The target is 6-carboxy-5,6,7,8-tetrahydropterin synthase from Alphaproteobacteria, an enzyme of queuosine biosynthesis. Its binding site combines strand residues with loops that present charged, polar and hydrophobic side chains.

Target sequence, possibly a single domain of the enzyme: MLIYKDFTFDSAHVLEGYDKTHPYGRVHGHSFRARVWIKGNPESKNSMITDLGFIDKECENVKVLLDHNTLNNVDGLTNPTLEGLCIFIWKKLIIKFSDLNKIEVHRDQSGEGCIYHGPEKN

Starting design, a helical minibinder of 77 residues: SARKALQLEALLVLAIRAHARVRRPEDVYEHFLRSVRKKGLDASPEEIVALFRDQLKFAKDPRDQAFYRELIRLARQ

Computed backbone of the complex, before any changes:
Amino acid sequence: MLIYKDFTFDSAHVLEGYDKTHPYGRVHGHSFRARVWIKGNPESKNSMITDLGFIDKECENVKVLLDHNTLNNVDGLTNPTLEGLCIFIWKKLIIKFSDLNKIEVHRDQSGEGCIYHGPEKN
Amino acid sequence: SARKALQLEALLVLAIRAHARVRRPEDVYEHFLRSVRKKGLDASPEEIVALFRDQLKFAKDPRDQAFYRELIRLARQ
């Protein structure tokens, strides 16, 4: 069984190697939607309500690092791409959720997304 | 500082983006100030005006020019 939680963030980005007279050299805004998938155990004796609350809190902790920030200045995010964001979110959440299954990051306005299943082990 | 200036520009760009359908200068300015406060940035009125003037410098559309002039007017109050 898989459980998921969505969160959105709006972030800024500046392409390096361009001056401000070039459109690419100015700050750009992007809207993202992340989906975090965690493997749930339906046979667990524990209430899933506590797990959902913990998932929500940890997703909020990651959102604070990305939302309304310049991605160029986010520690541990060397490439502000869909792939880079997936890997960043994975690295933050795997510490908290050993059963983390996959991360999605989408730009819904353009219909683009990335799905990351974690580092090679399967 | 250059890093603060970049962060202020980012917050302005995101505030404009949030009001893309109806870009009222007052709404954008209030959103921008709220974002600056939420991020704990200590931005002087002079730094805010400097940001808006820099945006005006690169604006080519008369509607964008009028918009940034209005932001400057709001920040001087």
């Amino acid at each position: 069984m898989l459980i998921y939680k969505d969160f959105t963030f709006d972030s800024a980005h500046v392409l390096e190697g361009y001056d401000k007279t070039h459109p690419y050299g100015r700050v750009h805004g992007h809207s993202f939607r992340a989906r975090v998938w965690i493997k749930g155990n339906p046979e667990s004796k524990n209430s899933m309500i506590t797990d959902l609350g913990f998932i929500d809190k940890e997703c909020e902790n990651v959102k604070v690092l990305l939302d309304h920030n310049t991605l160029n200045n986010v520690d541990g995010l060397t490439n502000p791409t869909l792939e880079g964001l997936c890997i960043f979110i994975w690295k933050k959440l795997i510490i908290k959720f050993s059963d983390l299954n996959k991360i999605e990051v989408h730009r819904d306005q353009s219909g683009e997304g990335c799905i990351y299943h974690g580092p090679e082990k399967n | 500082s250059a890093r603060k200036a970049l962060q202020l520009e980012a917050l302005l760009v995101l505030a404009i983006r949030a009001h893309a359908r109806v870009r009222r200068p007052e709404d954008v300015y209030e959103h921008f100030l709220r974002s600056v406060r939420k991020k704990g940035l200590d931005a002087s009125p002079e730094e805010i005006v400097a940001l808006f003037r820099d945006q005006l410098k690169f604006a080519k559309d008369p509607r964008d020019q009028a918009f940034y002039r209005e932001l400057i007017r709001l920040a001087r109050q």

All structures and binding effects described here are computed, and none rests on an experiment. Each variant changes two binder residues in the incumbent, the best design so far, and is judged against it.

With L6N and V13Y, predicted affinity falls sharply. In the incumbent, these residues of the binder's first helix rest on the target, Leu6 on Thr70 and Val13 on Val27. The variant cannot be placed reliably, so its contacts are unknown, but a polar amide and a bulky ring may suit these spots poorly.

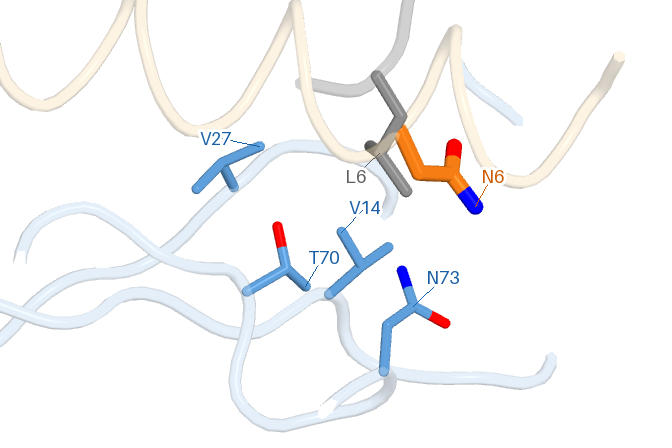
L6N near target Val27, Thr70 and Asn73, with the old side chain gray, the new one orange and target residues blue. Only one of the repeated predictions is pictured each time, with dashes for its possible hydrogen bonds; the text follows the consensus of the predictions, so the two can differ.

The pair L6I and V13R is predicted to be strongly deleterious, and its position on the target is uncertain. Isoleucine keeps position 6 greasy, whereas arginine brings a long, charged chain to the spot facing target Val27. Suspicion falls on the loss of binder Val13, although it is not replaced alone.

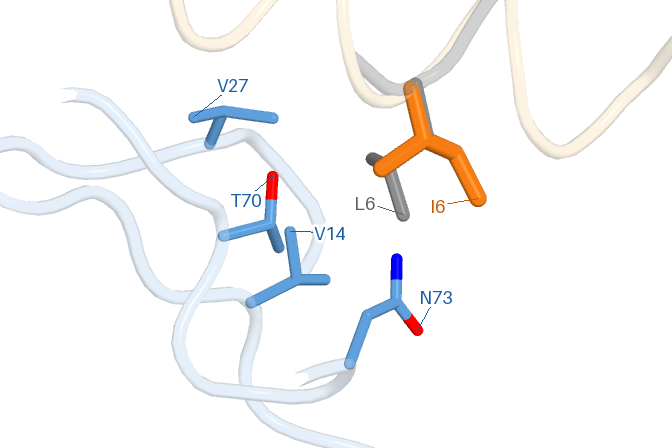
L6I laid onto the incumbent's pose, near target Val27, Thr70 and Asn73.

L6S with H31A is predicted to be neutral. Binder Ser6 only grazes target Thr70 and Asn73, and alanine gives up the faint contact of binder His31, in the second helix, with target His68. Neither original side chain seems essential, which strengthens the suspicion about position 13.

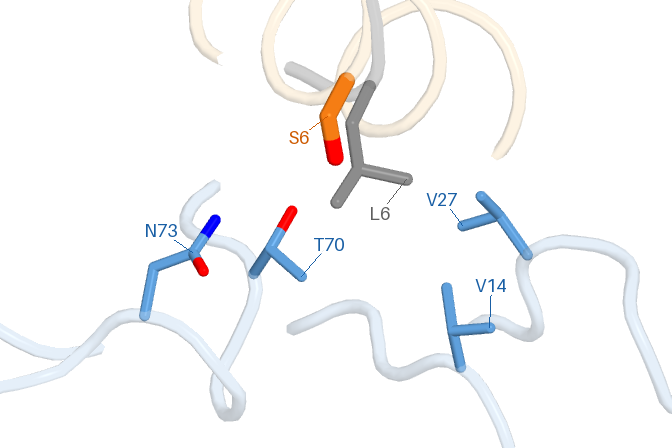
L6S beside target Thr70 and Asn73.

Computed binding goes down steeply with A10T and L14N, leaving no dependable model of the complex. Binder Ala10 only brushes target Ala12, Val27 and Thr70, but Leu14, one helical turn away, lies against target Asp10, Ser11 and His68. Asparagine is shorter and costlier to bury, which could weaken that packing.

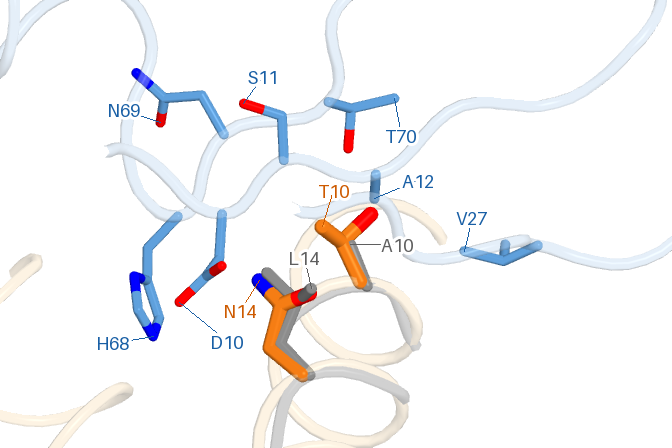
L14N and A10T laid onto the incumbent's pose, near target Asp10, Ser11, Ala12 and His68.

Combining L6V with K39I is predicted to be very harmful. Binder Lys39, in the second helix, lies along target His68 and hydrogen-bonds to Asn69 and the backbone of Asp67. Isoleucine cannot supply those bonds, and valine shortens the side chain facing target Thr70. No trustworthy pose emerges to distinguish the effects.

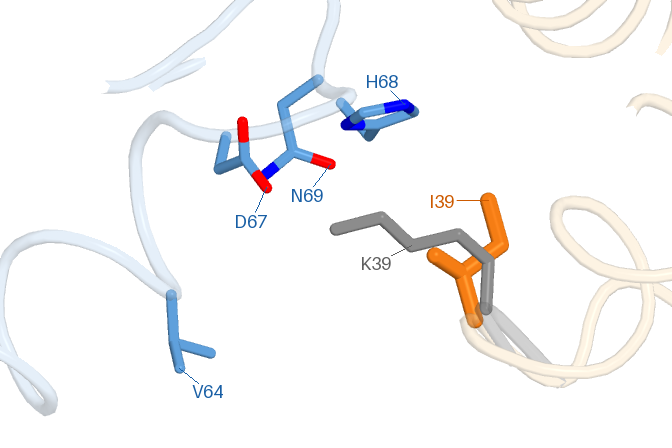
K39I laid onto the incumbent's pose, near target Asp67, His68 and Asn69.

R17E and D54N together bring a large fall in predicted affinity, and the docking becomes uncertain. Binder Arg17 covers target Gly29 and His30, hydrogen-bonding to Ser31 and the Gly29 backbone, while Asp54, in the binder's third helix, forms a salt bridge with target Lys20. Glutamate reverses the first charge and asparagine removes the second, so either could be responsible.

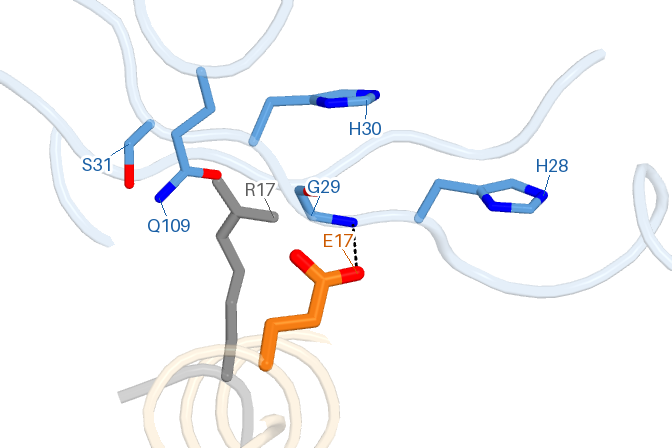
R17E near target Gly29, His30 and Ser31.

The variant with K39F and F58D is predicted to be highly deleterious. Phenylalanine lacks the amino group that binder Lys39 offers the target loop. Aspartate removes the ring that binder Phe58, in the third helix, lays against target Lys20 and Thr21. Both losses are plausible causes, though the variant's placement is too doubtful to check.

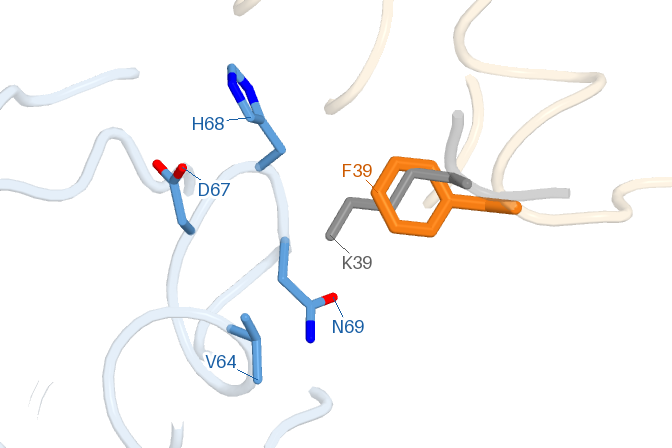
K39F near target Asp67, His68 and Asn69.

Predicted affinity falls with Q7V and D54E, and the binding mode is unresolved. Valine cannot reproduce the hydrogen bonds from binder Gln7 to target Thr70 and the His68 backbone. Glutamate preserves the charge facing target Lys20, but its extra length may alter the salt bridge.

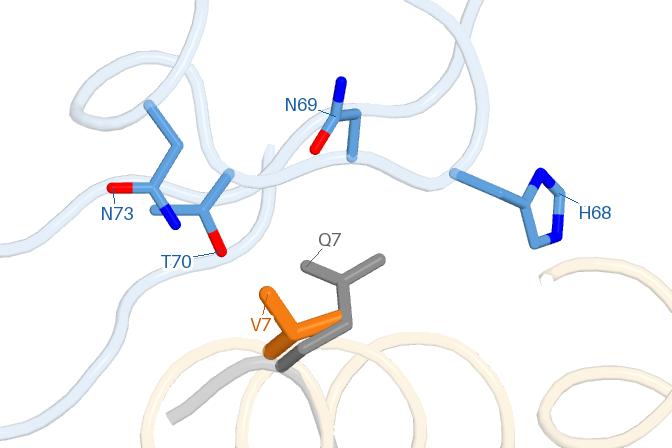
Q7V near target His68, Asn69 and Thr70.

A10T with V49I is predicted to be beneficial. Where alanine hardly reached the target, binder Thr10 sits against target Ala12 and hydrogen-bonds to Thr70. Binder Arg3 gains packing and a backbone hydrogen bond at target Asn73, and Gln7 gains a bond to the target Thr70 backbone. Position 49, in the third helix, has no lasting target contact before or after. Threonine's methyl and hydroxyl offer the visible explanation, although Ile49 could help indirectly, and the earlier loss with A10T now points toward L14N. Both substitutions enter the incumbent.

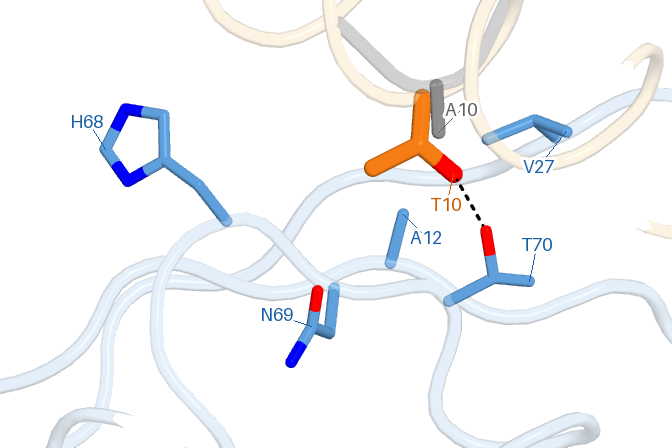
A10T beside target Ala12, Val27 and Thr70.

With K39R and F58M, computed binding goes far down. Binder Arg39 still lies on target His68, but bonds to the Val64 backbone instead of Asp67 and Asn69. Met58 loses the hold that the binder's phenylalanine now has on target Lys20, Thr21 and Arg26. Hydrogen bonds from binder Gln7 and Glu9 also disappear. Keeping charge and hydrophobicity is apparently insufficient when the shapes change.

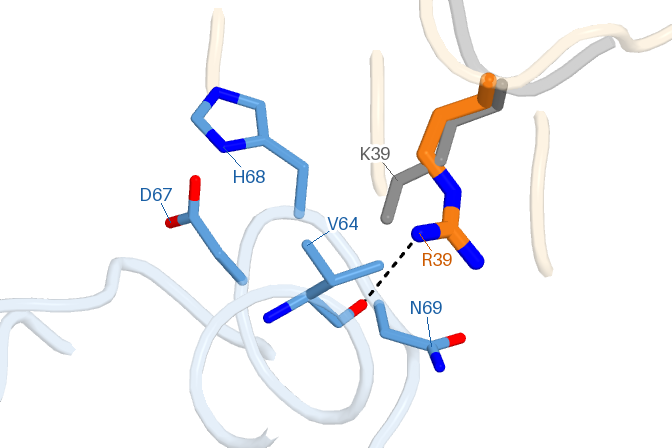
K39R near target Val64, Asp67, His68 and Asn69.

Introducing R17G and F58Q is predicted to be harmful. Glycine abandons the contacts with target Gly29, His30 and Ser31, and may loosen the helix. Binder Gln58 touches and hydrogen-bonds to target Arg26 but no longer covers Lys20 or Thr21, and binder Gln7 loses hydrogen bonds as well. The new polar contact seems too little compensation.

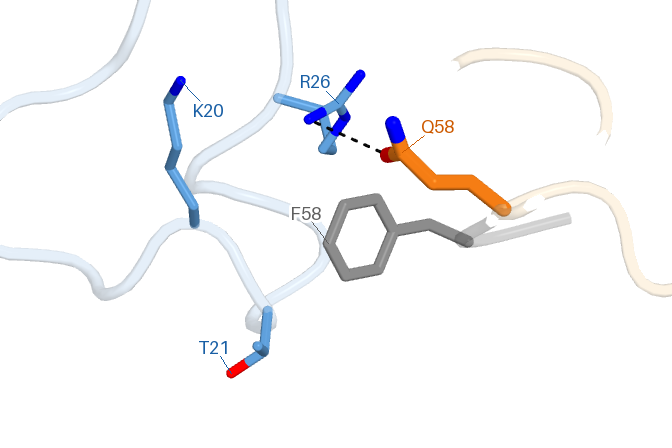
F58Q near target Lys20, Thr21 and Arg26.

For E9K with L14A, predicted affinity drops a long way, and no credible pose is found. Binder Glu9 forms a salt bridge with target Lys20, leans on Val27 and bonds to its backbone. Lysine would set like charges together, while alanine would remove most of the binder's packing against target Asp10, Ser11 and His68.

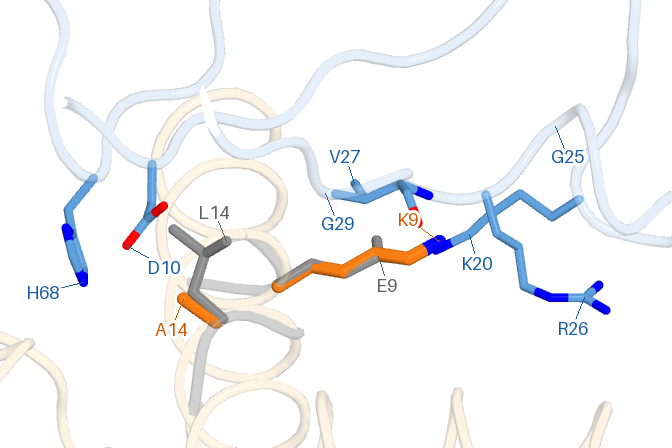
E9K and L14A laid onto the incumbent's pose, near target Asp10, Lys20, Val27 and His68.

T10Y and D54Y are predicted to be severely deleterious together. A tyrosine may be too large for the space binder Thr10 occupies between target Ala12 and Thr70, and the other removes a charged partner of target Lys20. The complex is too poorly defined to confirm either explanation.

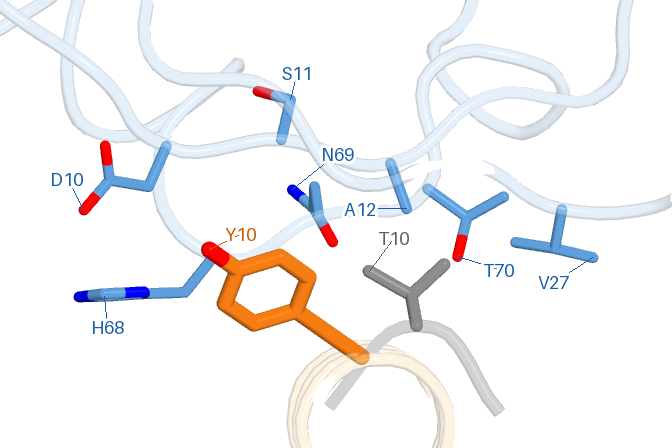
T10Y near target Ala12, Val27 and Thr70.

E9D with L11M sends computed binding sharply down. The shorter binder Asp9 loses the salt bridge to target Lys20 and the bond to the Val27 backbone, only skimming Val27. Binder Met11 scarcely meets target His68, against which leucine was seated, and binder Gln7 loses hydrogen bonds. Reach and shape appear to matter even when chemical class is conserved.

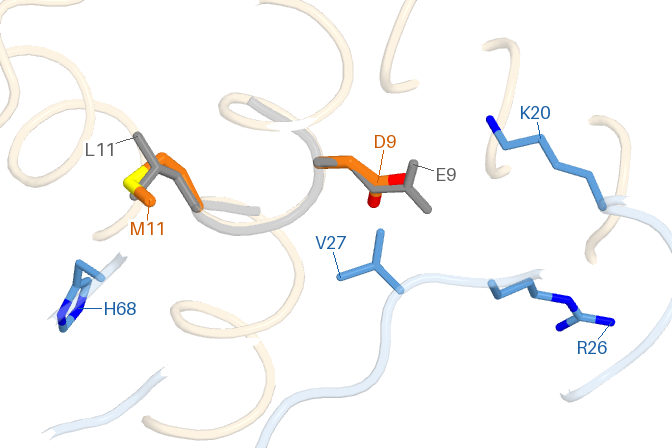
E9D and L11M near target Lys20, Val27 and His68.

Predicted affinity also falls heavily with E9Y and L14M, and the model gives no firm placement. Tyrosine lacks the charge that pairs with target Lys20. Flexible methionine may fit the surface around target Ser11 and His68 less well than branched leucine does.

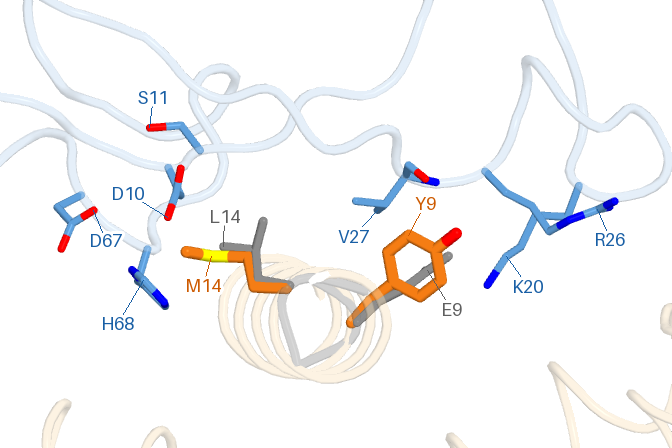
E9Y and L14M laid onto the incumbent's pose, near target Ser11, Lys20, Val27 and His68.

T10I with F58Y is predicted to be very harmful. Isoleucine adds bulk and removes the hydroxyl that bonds to target Thr70, while tyrosine adds a hydroxyl to the ring beside target Lys20, Thr21 and Arg26. Without a reliable pose, the size of the loss remains unexplained.

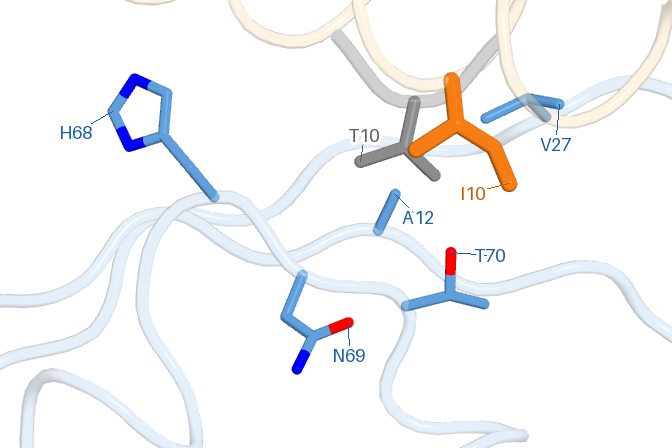
T10I near target Ala12, Val27 and Thr70.

With T10V and F58E, computed binding goes down. Binder Val10, similar in shape to threonine, contacts target Ala12 and Val27 but cannot hydrogen-bond to Thr70, and binder Glu58 only grazes target Lys20. Binder Glu9 gains a salt bridge to target Arg26, and binder His31 a bond to target His68, while binder Arg3 and Gln7 lose contacts. The gains apparently do not replace the hydroxyl and the ring.

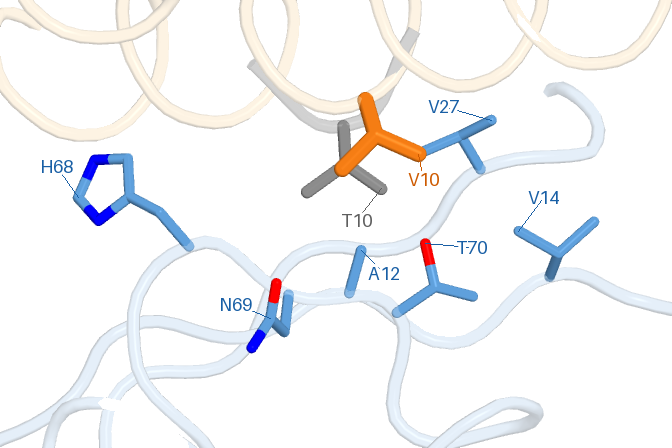
T10V near target Ala12, Val27 and Thr70.

Predicted affinity rises with R17M and H31D. Binder Met17 gives up arginine's hydrogen bonds but still covers target Gly29 and His30, and adds contact with target Asp10. Binder position 31 has no persistent target contact in either form, and binder Arg3 and Gln7 lose hydrogen bonds. Nonpolar packing may suit position 17 better than a charge that is costly to bury, but an indirect effect of Asp31 cannot be excluded. Both substitutions pass into the incumbent.

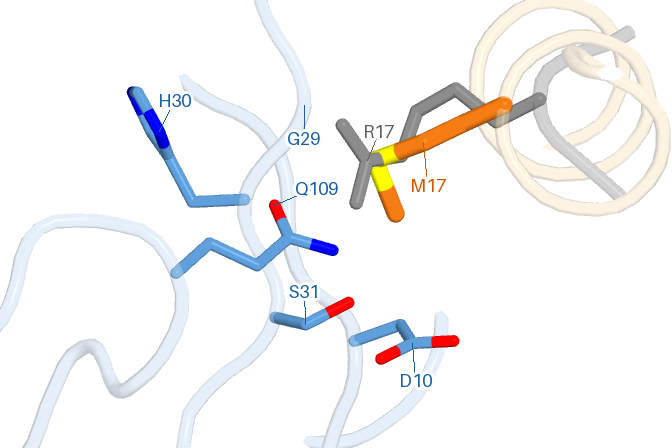
R17M near target Asp10, Gly29, His30 and Ser31.

L6D with F58S is predicted to be deleterious. Binder Asp6 trades leucine's packing on target Thr70 for a hydrogen bond to it through the backbone and a salt bridge with target Lys20. Binder Asp54 switches from that lysine to target Arg26, to which binder Ser58 also bonds. These polar links seem not to repay the lost nonpolar packing.

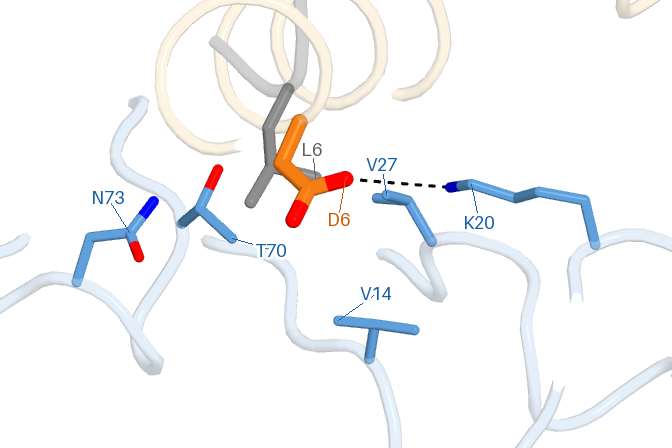
L6D near target Lys20, Val27 and Thr70.

The best design overall carries A10T, R17M, H31D and V49I. Its predicted affinity is far above that of the starting design, and its interface is modelled with confidence.

Final sequence: SARKALQLETLLVLAIMAHARVRRPEDVYEDFLRSVRKKGLDASPEEIIALFRDQLKFAKDPRDQAFYRELIRLARQ

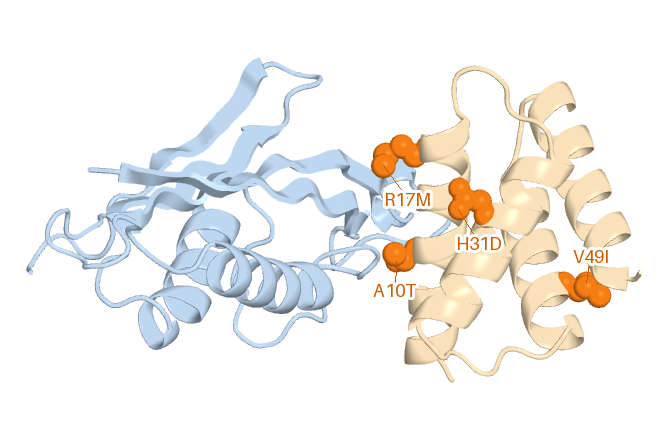
The final complex, with the target pale blue, the binder pale orange and side chains that differ from the start as orange spheres.

Because substitutions come in pairs, the preferences at single positions are inferences. Along the binder's first helix, the predictions favor a full-length glutamate at 9 for target Lys20 and Val27, and a small hydroxyl-bearing threonine at 10 for target Ala12, Asn69 and Thr70. They favor compact or branched hydrophobic residues alongside: Leu11 on target His68, Val13 on target Val27, and Leu14 on target Asp10, Ser11 and His68. Methionine at 17 suits the surface around target Gly29 and His30. From the other helices, the favored residues are Lys39 for the target loop from Asp67 to Asn69, Asp54 for target Lys20, and Phe58 across target Lys20, Thr21 and Arg26.

Binder position 6 can accept serine, and positions 31 and 49 make no steady target contact in the final design. The predictions weigh against bulk at 10 or 13, removing the charges that face target Lys20, and exchanging the ring at 58 for polar contacts. Even conservative replacements at 9, 11, 14, 39, 54 and 58 appear only in variants predicted to bind more weakly.